The starting design, a 66-residue minibinder, sat with its second and third helices against a plasmid stabilization protein from Methanotrichaceae.

Target: MGTRFEILINKSPQKTLNKLKDKDEKVAKIISDHIIKLEDDPYTPRSGTDIDHIKGSKPPGYRLRIGAQIRVEYNINSFNQTVTITRIHLTKRRKSDYKK

Starting design: MKRFDSASGERVIREAAAAGKLSISEVLAEFRRQGFDPKDAGYQLLAILDAMERGILPNPDEEDDQ

From helix 3, binder Leu45, Leu46 and Leu49 covered a largely hydrophobic patch including target Ile9, Leu17, Ala28, Ile35 and Ile36. Helix 2 met the target strand around Ile7, and the binder's C-terminal loop reached target Lys11 and Gln14. All structures and effects here were computed, and none was confirmed by experiment.

The first variant changed serine 25 to tryptophan, tyrosine 43 to glutamine and leucine 46 to aspartate. Ser25 had hydrogen-bonded to the target's Ile7 backbone, Tyr43 had rested on target Glu25 and Lys29, and Leu46 on target Leu17, Ala28 and Ser32. The binder ended up with far worse predicted binding, and could not be placed reliably. Burying an aspartate was a plausible cause, though the edits could not be separated.

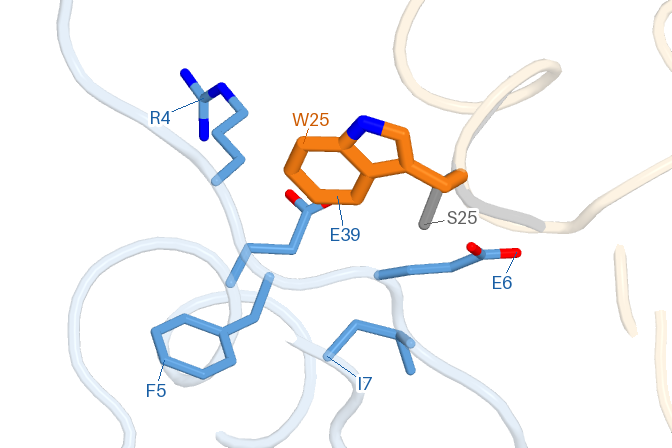
Serine 25 to tryptophan laid onto the earlier pose, with the old side chain gray, the new one orange, and target residues including Glu6, Ile7 and Glu39 blue. The close-ups each come from a single predicted structure, whose polar contacts are dashed; some don't hold up in repeat predictions, and the text doesn't count them.

Aspartate 61 to alanine altered a C-terminal loop residue that had only grazed target Ile9, Asn10 and Lys11. This variant was predicted to bind better and became the baseline. Ala61 settled against target Asn10, perhaps because a methyl group could approach without the cost of stripping water from a carboxylate.

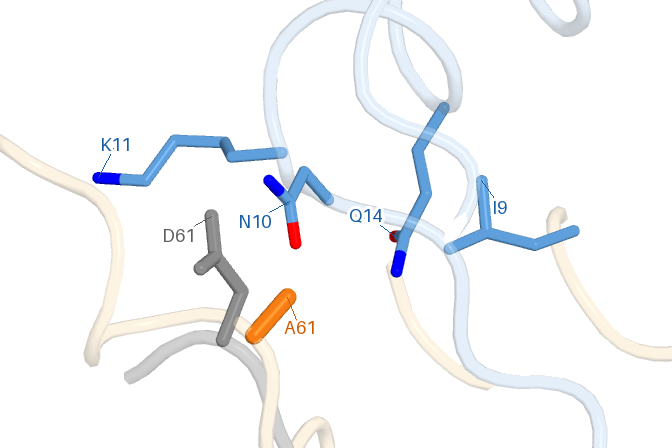
Aspartate 61 to alanine, with target Ile9, Asn10, Lys11 and Gln14.

Leucine 45 to valine shortened a helix 3 side chain nestled among target Ile9, Ser32, Ile35 and Ile36. The predicted effect on binding was unfavorable. Valine kept Ser32 and Ile36 but lost Ile9 and Ile35, suggesting that the pocket needed leucine's reach.

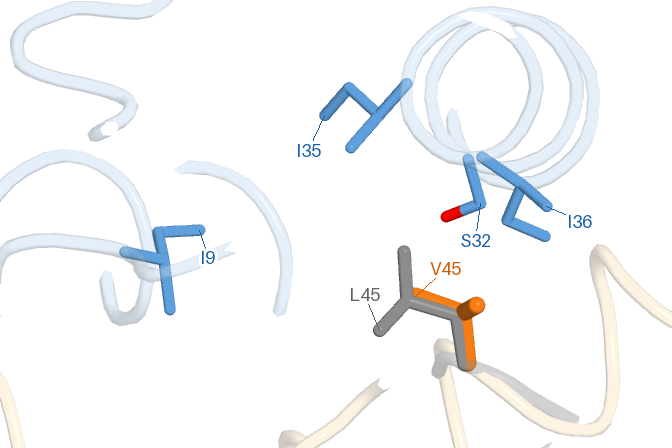
Leucine 45 to valine, with target Ile9, Ser32, Ile35 and Ile36.

Tyrosine 43 to leucine replaced the helix 3 ring lying on target Glu25 and Lys29. Modelled binding ended up about where it had been, and tyrosine stayed. Leucine touched the same residues, so a nonpolar surface against their side-chain stems appeared sufficient.

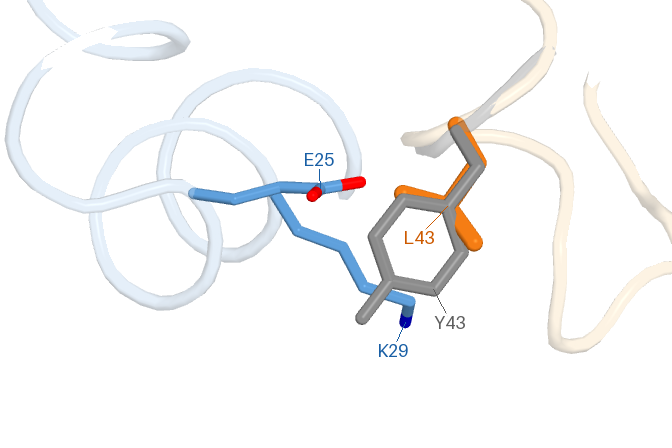
Tyrosine 43 to leucine, beside target Glu25 and Lys29.

Leucine 45 to glutamate returned to the pocket formed by target Ile9, Ser32, Ile35 and Ile36. This variant was expected to bind far worse than the baseline. No dependable docking emerged, probably because a carboxylate among isoleucines would lose its water without finding a countercharge.

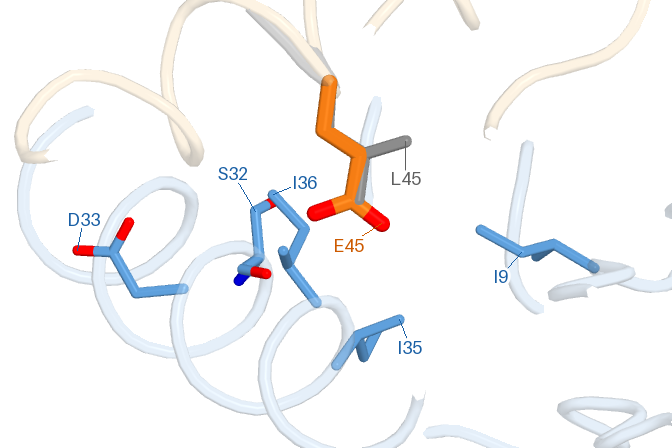
Leucine 45 to glutamate laid onto the earlier pose, with target Ile9, Ser32, Ile35 and Ile36.

Methionine 52 to phenylalanine changed a helix 3 residue that had only brushed target Gln14. The prediction was favorable, and Phe52 joined Ala61 in the baseline. The ring made equally little contact with Gln14, although binder Leu46 now reached target Lys29. The benefit may have been indirect, since the ring's own contacts did not explain it.

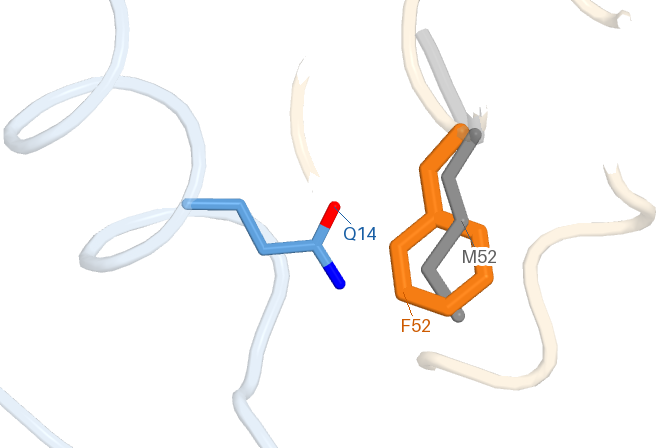
Methionine 52 to phenylalanine, near target Gln14.

Serine 23 to threonine added a methyl group just before helix 2, where serine had skimmed target Glu6. Predicted binding ended up much as before, and the edit was not kept. Threonine leaned more fully on Glu6, apparently to little benefit.

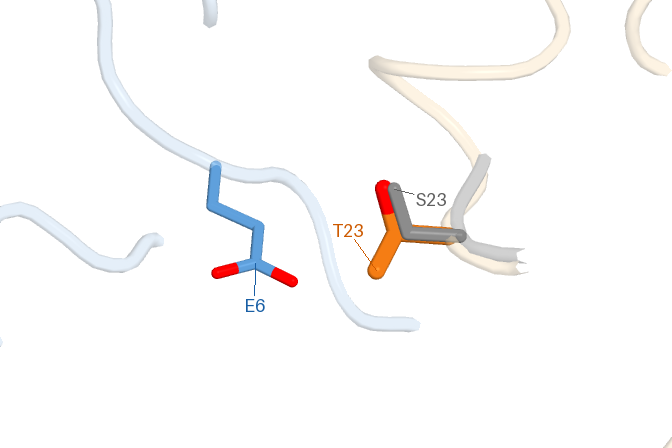
Serine 23 to threonine, beside target Glu6.

Phenylalanine 52 to serine removed the ring near target Gln14. The variant was predicted to bind worse. Serine still grazed Gln14, but binder Ala61 left target Asn10 and Lys11, and binder Ser25 lost a hydrogen bond that the baseline made to target Glu39. Bulk at position 52 may have helped hold the binder in register.

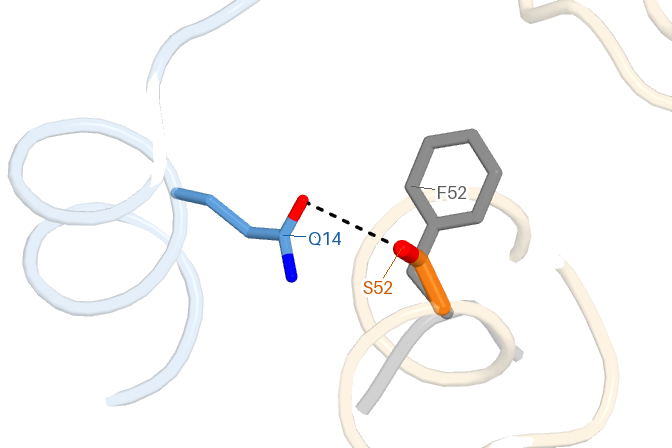
Phenylalanine 52 to serine, near target Gln14.

Aspartate 5 to threonine, asparagine 59 to aspartate and glutamate 62 to aspartate came together, all in loops. Asp5 had made no lasting contact, Asn59 had hydrogen-bonded to target Gln14, and Glu62 had lightly touched target Lys11. The computed effect was unfavorable. Both new aspartates formed salt bridges with Lys11, the Gln14 bond survived, and Thr5 found no steady partner, so the contacts left the loss unexplained.

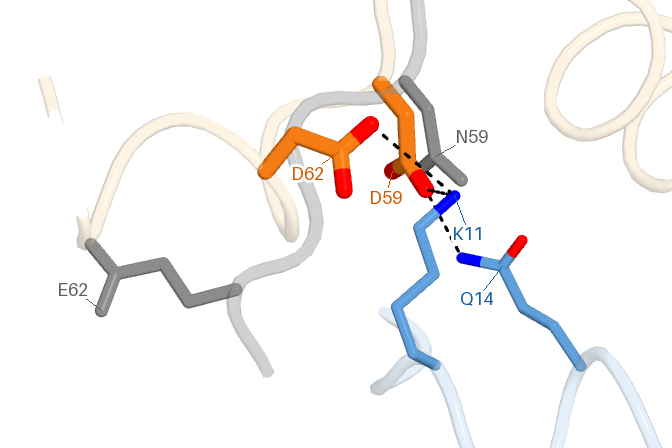
Asparagine 59 and glutamate 62 each to aspartate, with target Lys11 and Gln14.

Asparagine 59 to tryptophan replaced the loop amide bonded to target Gln14. The binder ended up far worse in predicted binding. The indole lay against target Lys11 and Gln14, but the hydrogen bond was gone and binder Ala61 lost its hold on target Asn10 and Lys11. The large ring probably displaced the loop.

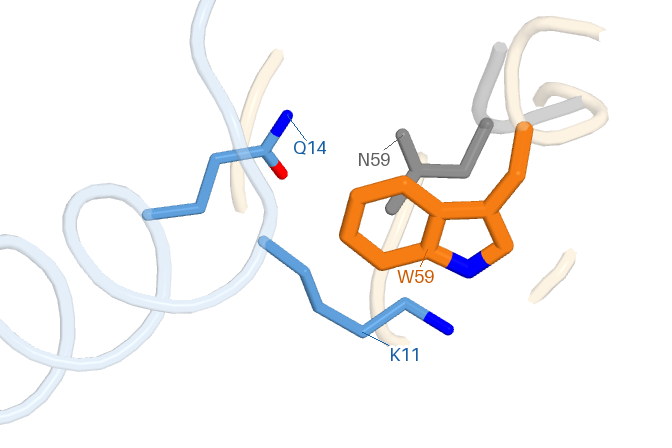
Asparagine 59 to tryptophan, with target Lys11 and Gln14.

Glutamate 63 to aspartate shortened a tail residue with no consistent target partner. This variant was expected to bind about the same, leaving the baseline unchanged. Asp63 only brushed target Lys11, as suited a peripheral position that had kept its charge.

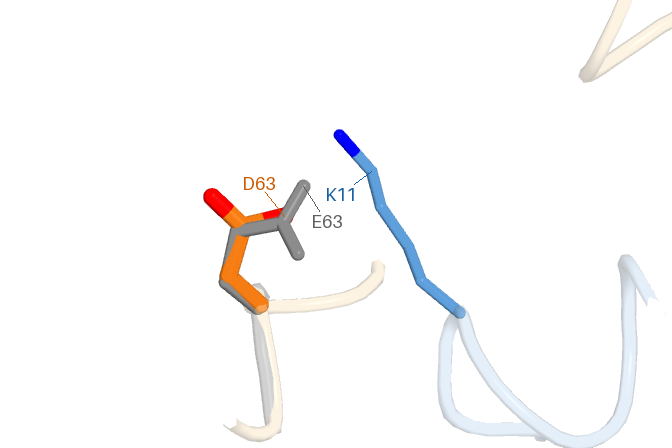
Glutamate 63 to aspartate, near target Lys11.

Leucine 45 to proline again changed the residue seated among target Ile9, Ser32, Ile35 and Ile36. The prediction was unfavorable. Like valine, proline kept only Ser32 and Ile36. Binder Tyr43, Leu46 and Leu49 also shed contacts, although binder Arg32 gained a salt bridge to target Glu39. Proline likely underfilled the pocket and may have disturbed helix 3.

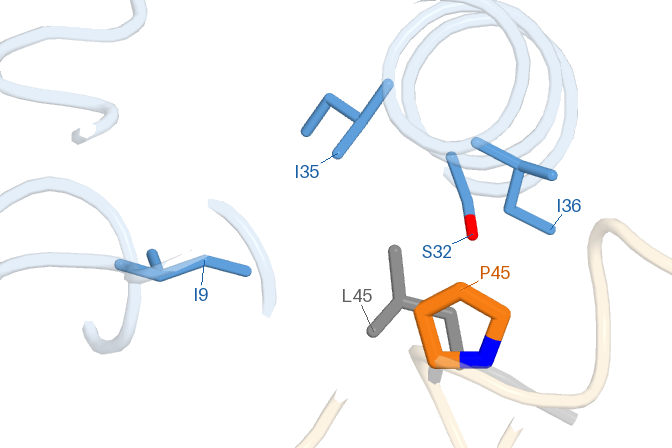
Leucine 45 to proline, with target Ile9, Ser32, Ile35 and Ile36.

The next variant combined leucine 22 to methionine, phenylalanine 52 to methionine and alanine 61 to aspartate. Loop residue Leu22 had lacked a steady partner, Phe52 had grazed target Gln14, and Ala61 had rested on target Asn10 and Lys11. Modelled binding ended up worse. Asp61 kept Asn10 but not Lys11, and neither methionine added a contact. Undoing both earlier gains was the likely cause, though Met22 was not tested alone.

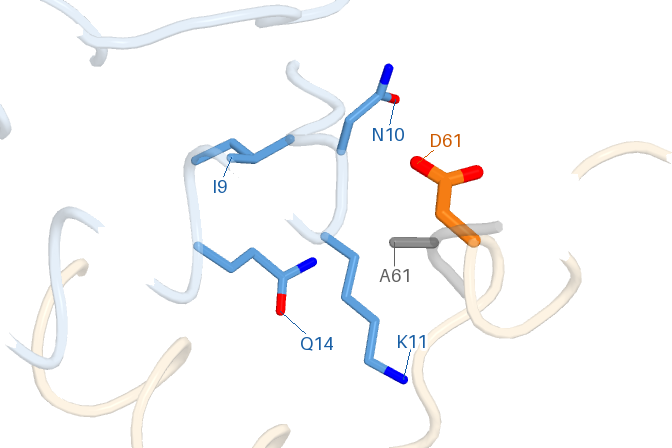
Alanine 61 to aspartate, with target Ile9, Asn10, Lys11 and Gln14.

Isoleucine 24 to asparagine came with asparagine 59 to glutamine and glutamate 62 to arginine. Ile24, in helix 2, had lain against target Ile9, while Asn59 had bonded to target Gln14 and Glu62 had skimmed target Lys11. The variant was predicted to bind far worse. Asn24 traded its packing for a hydrogen bond to the target's Ile7 backbone, Gln59 and Ala61 lost their contacts, and Arg62 brought a like charge near Lys11. Any of these could have contributed.

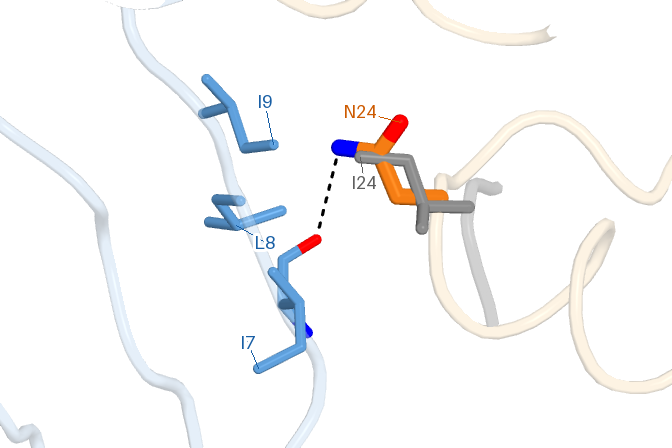
Isoleucine 24 to asparagine, with target Ile7, Leu8 and Ile9.

Serine 23 to threonine, serine 25 to asparagine and glutamine 44 to histidine followed. Ser23 had grazed target Glu6, Ser25 had bonded to target Glu39, and Gln44, in helix 3, had made no lasting contact. The computed effect was favorable, and all three entered the baseline. Asn25 kept Glu39, lay against Glu6 and hydrogen-bonded to the backbone of target Phe5 and Ile7, while Thr23 and His44 touched little or nothing. An amide can both donate and accept bonds along a strand edge, and Thr23 alone had been neutral, so Asn25 was a plausible contributor, but no variant isolated it.

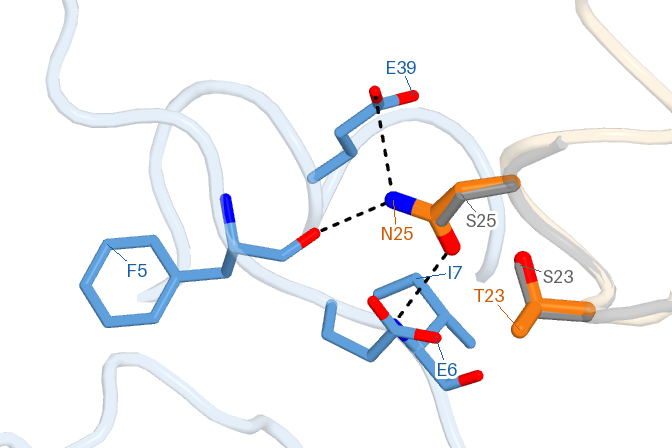
Serine 25 to asparagine and serine 23 to threonine, with target Phe5, Glu6, Ile7 and Glu39.

Leucine 46 to arginine changed a helix 3 residue that by then touched target Leu17, Lys21, Ala28, Lys29 and Ser32. Predicted binding ended up far worse. Arginine retained only Ala28 and Ser32, and a new salt bridge from binder Asp50 to target Lys21 did not compensate. A positive charge probably fitted poorly in a hydrophobic site flanked by lysines.

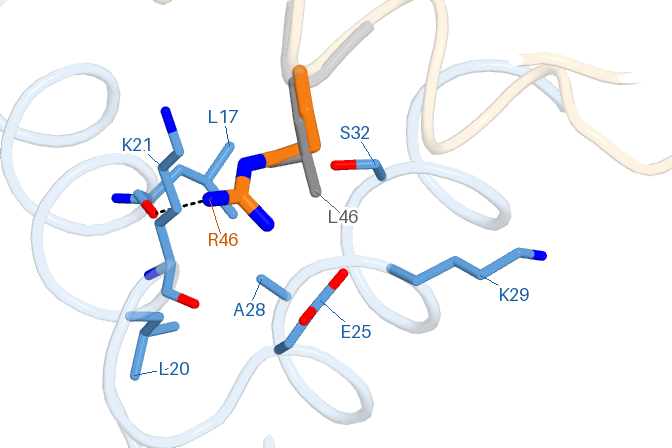
Leucine 46 to arginine, with target Leu17, Lys21, Ala28, Lys29 and Ser32.

Phenylalanine 52 to tyrosine added a hydroxyl to the ring that brushed target Gln14. This variant was expected to bind about equally well, and phenylalanine remained. Tyrosine sat more firmly on Gln14, but the ring common to both seemed to matter more than that contact.

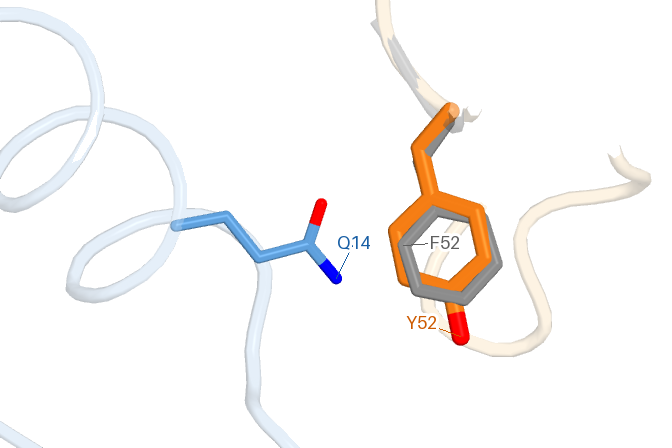
Phenylalanine 52 to tyrosine, beside target Gln14.

Leucine 46 to tyrosine put a ring where leucine had met target Leu17, Lys21, Ala28, Lys29 and Ser32. The prediction was strongly unfavorable. Tyrosine hydrogen-bonded to the Leu17 backbone but lost Lys29, while binder Tyr43 left target Glu25 and binder Leu49 left target Ile9. The larger side chain may have pushed helix 3 out of its seat.

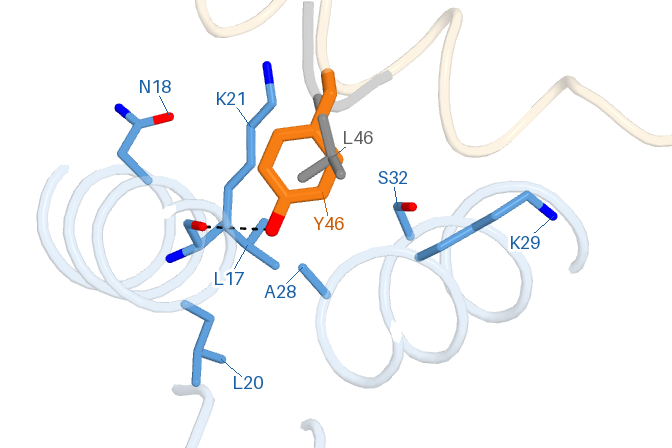
Leucine 46 to tyrosine, with target Leu17, Lys21, Ala28, Lys29 and Ser32.

The best design overall carried Thr23, Asn25, His44, Phe52 and Ala61. It had a confidently modelled interface and was predicted to bind far better than the start.

Final design: MKRFDSASGERVIREAAAAGKLTINEVLAEFRRQGFDPKDAGYHLLAILDAFERGILPNPAEEDDQ

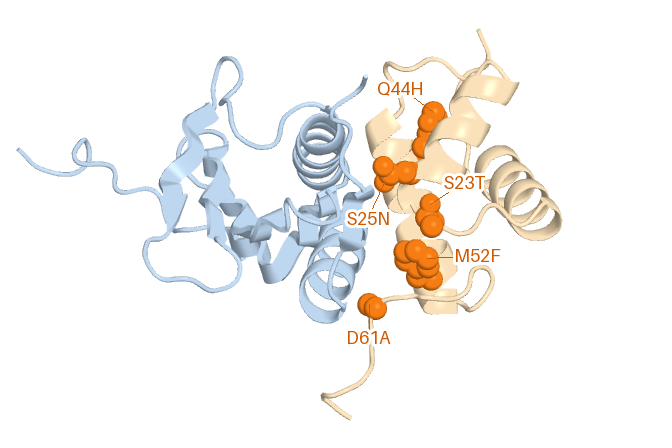
The final complex, with the target pale blue, the binder pale orange and side chains that differ from the start as orange spheres.

The predictions favored a closely fitted aliphatic center on helix 3, with binder Leu45 reaching target Ile9, Ile35 and Ile36, and binder Leu46 covering target Leu17 and Ala28. Every replacement of either leucine lowered predicted binding, most severely with a charge at either position or tyrosine at 46. Binder Ile24, Leu28 and Leu49 extended this nonpolar surface, though none was edited alone, and position 43 accepted either tyrosine or leucine.

Around that center, the predictions favored compact residues: Asn59 bonded to target Gln14, Ala61 against target Asn10 and Lys11, and, as part of a combined edit, Asn25 along the target's strand backbone. Position 52 did best with an aromatic ring despite little direct contact, while conservative edits at 23 and 63 made little difference. The modelled results argued against a bulky ring at 59, aspartate at 61 and serine at 52, and against counting on a new salt bridge or hydrogen bond to repay lost hydrophobic packing.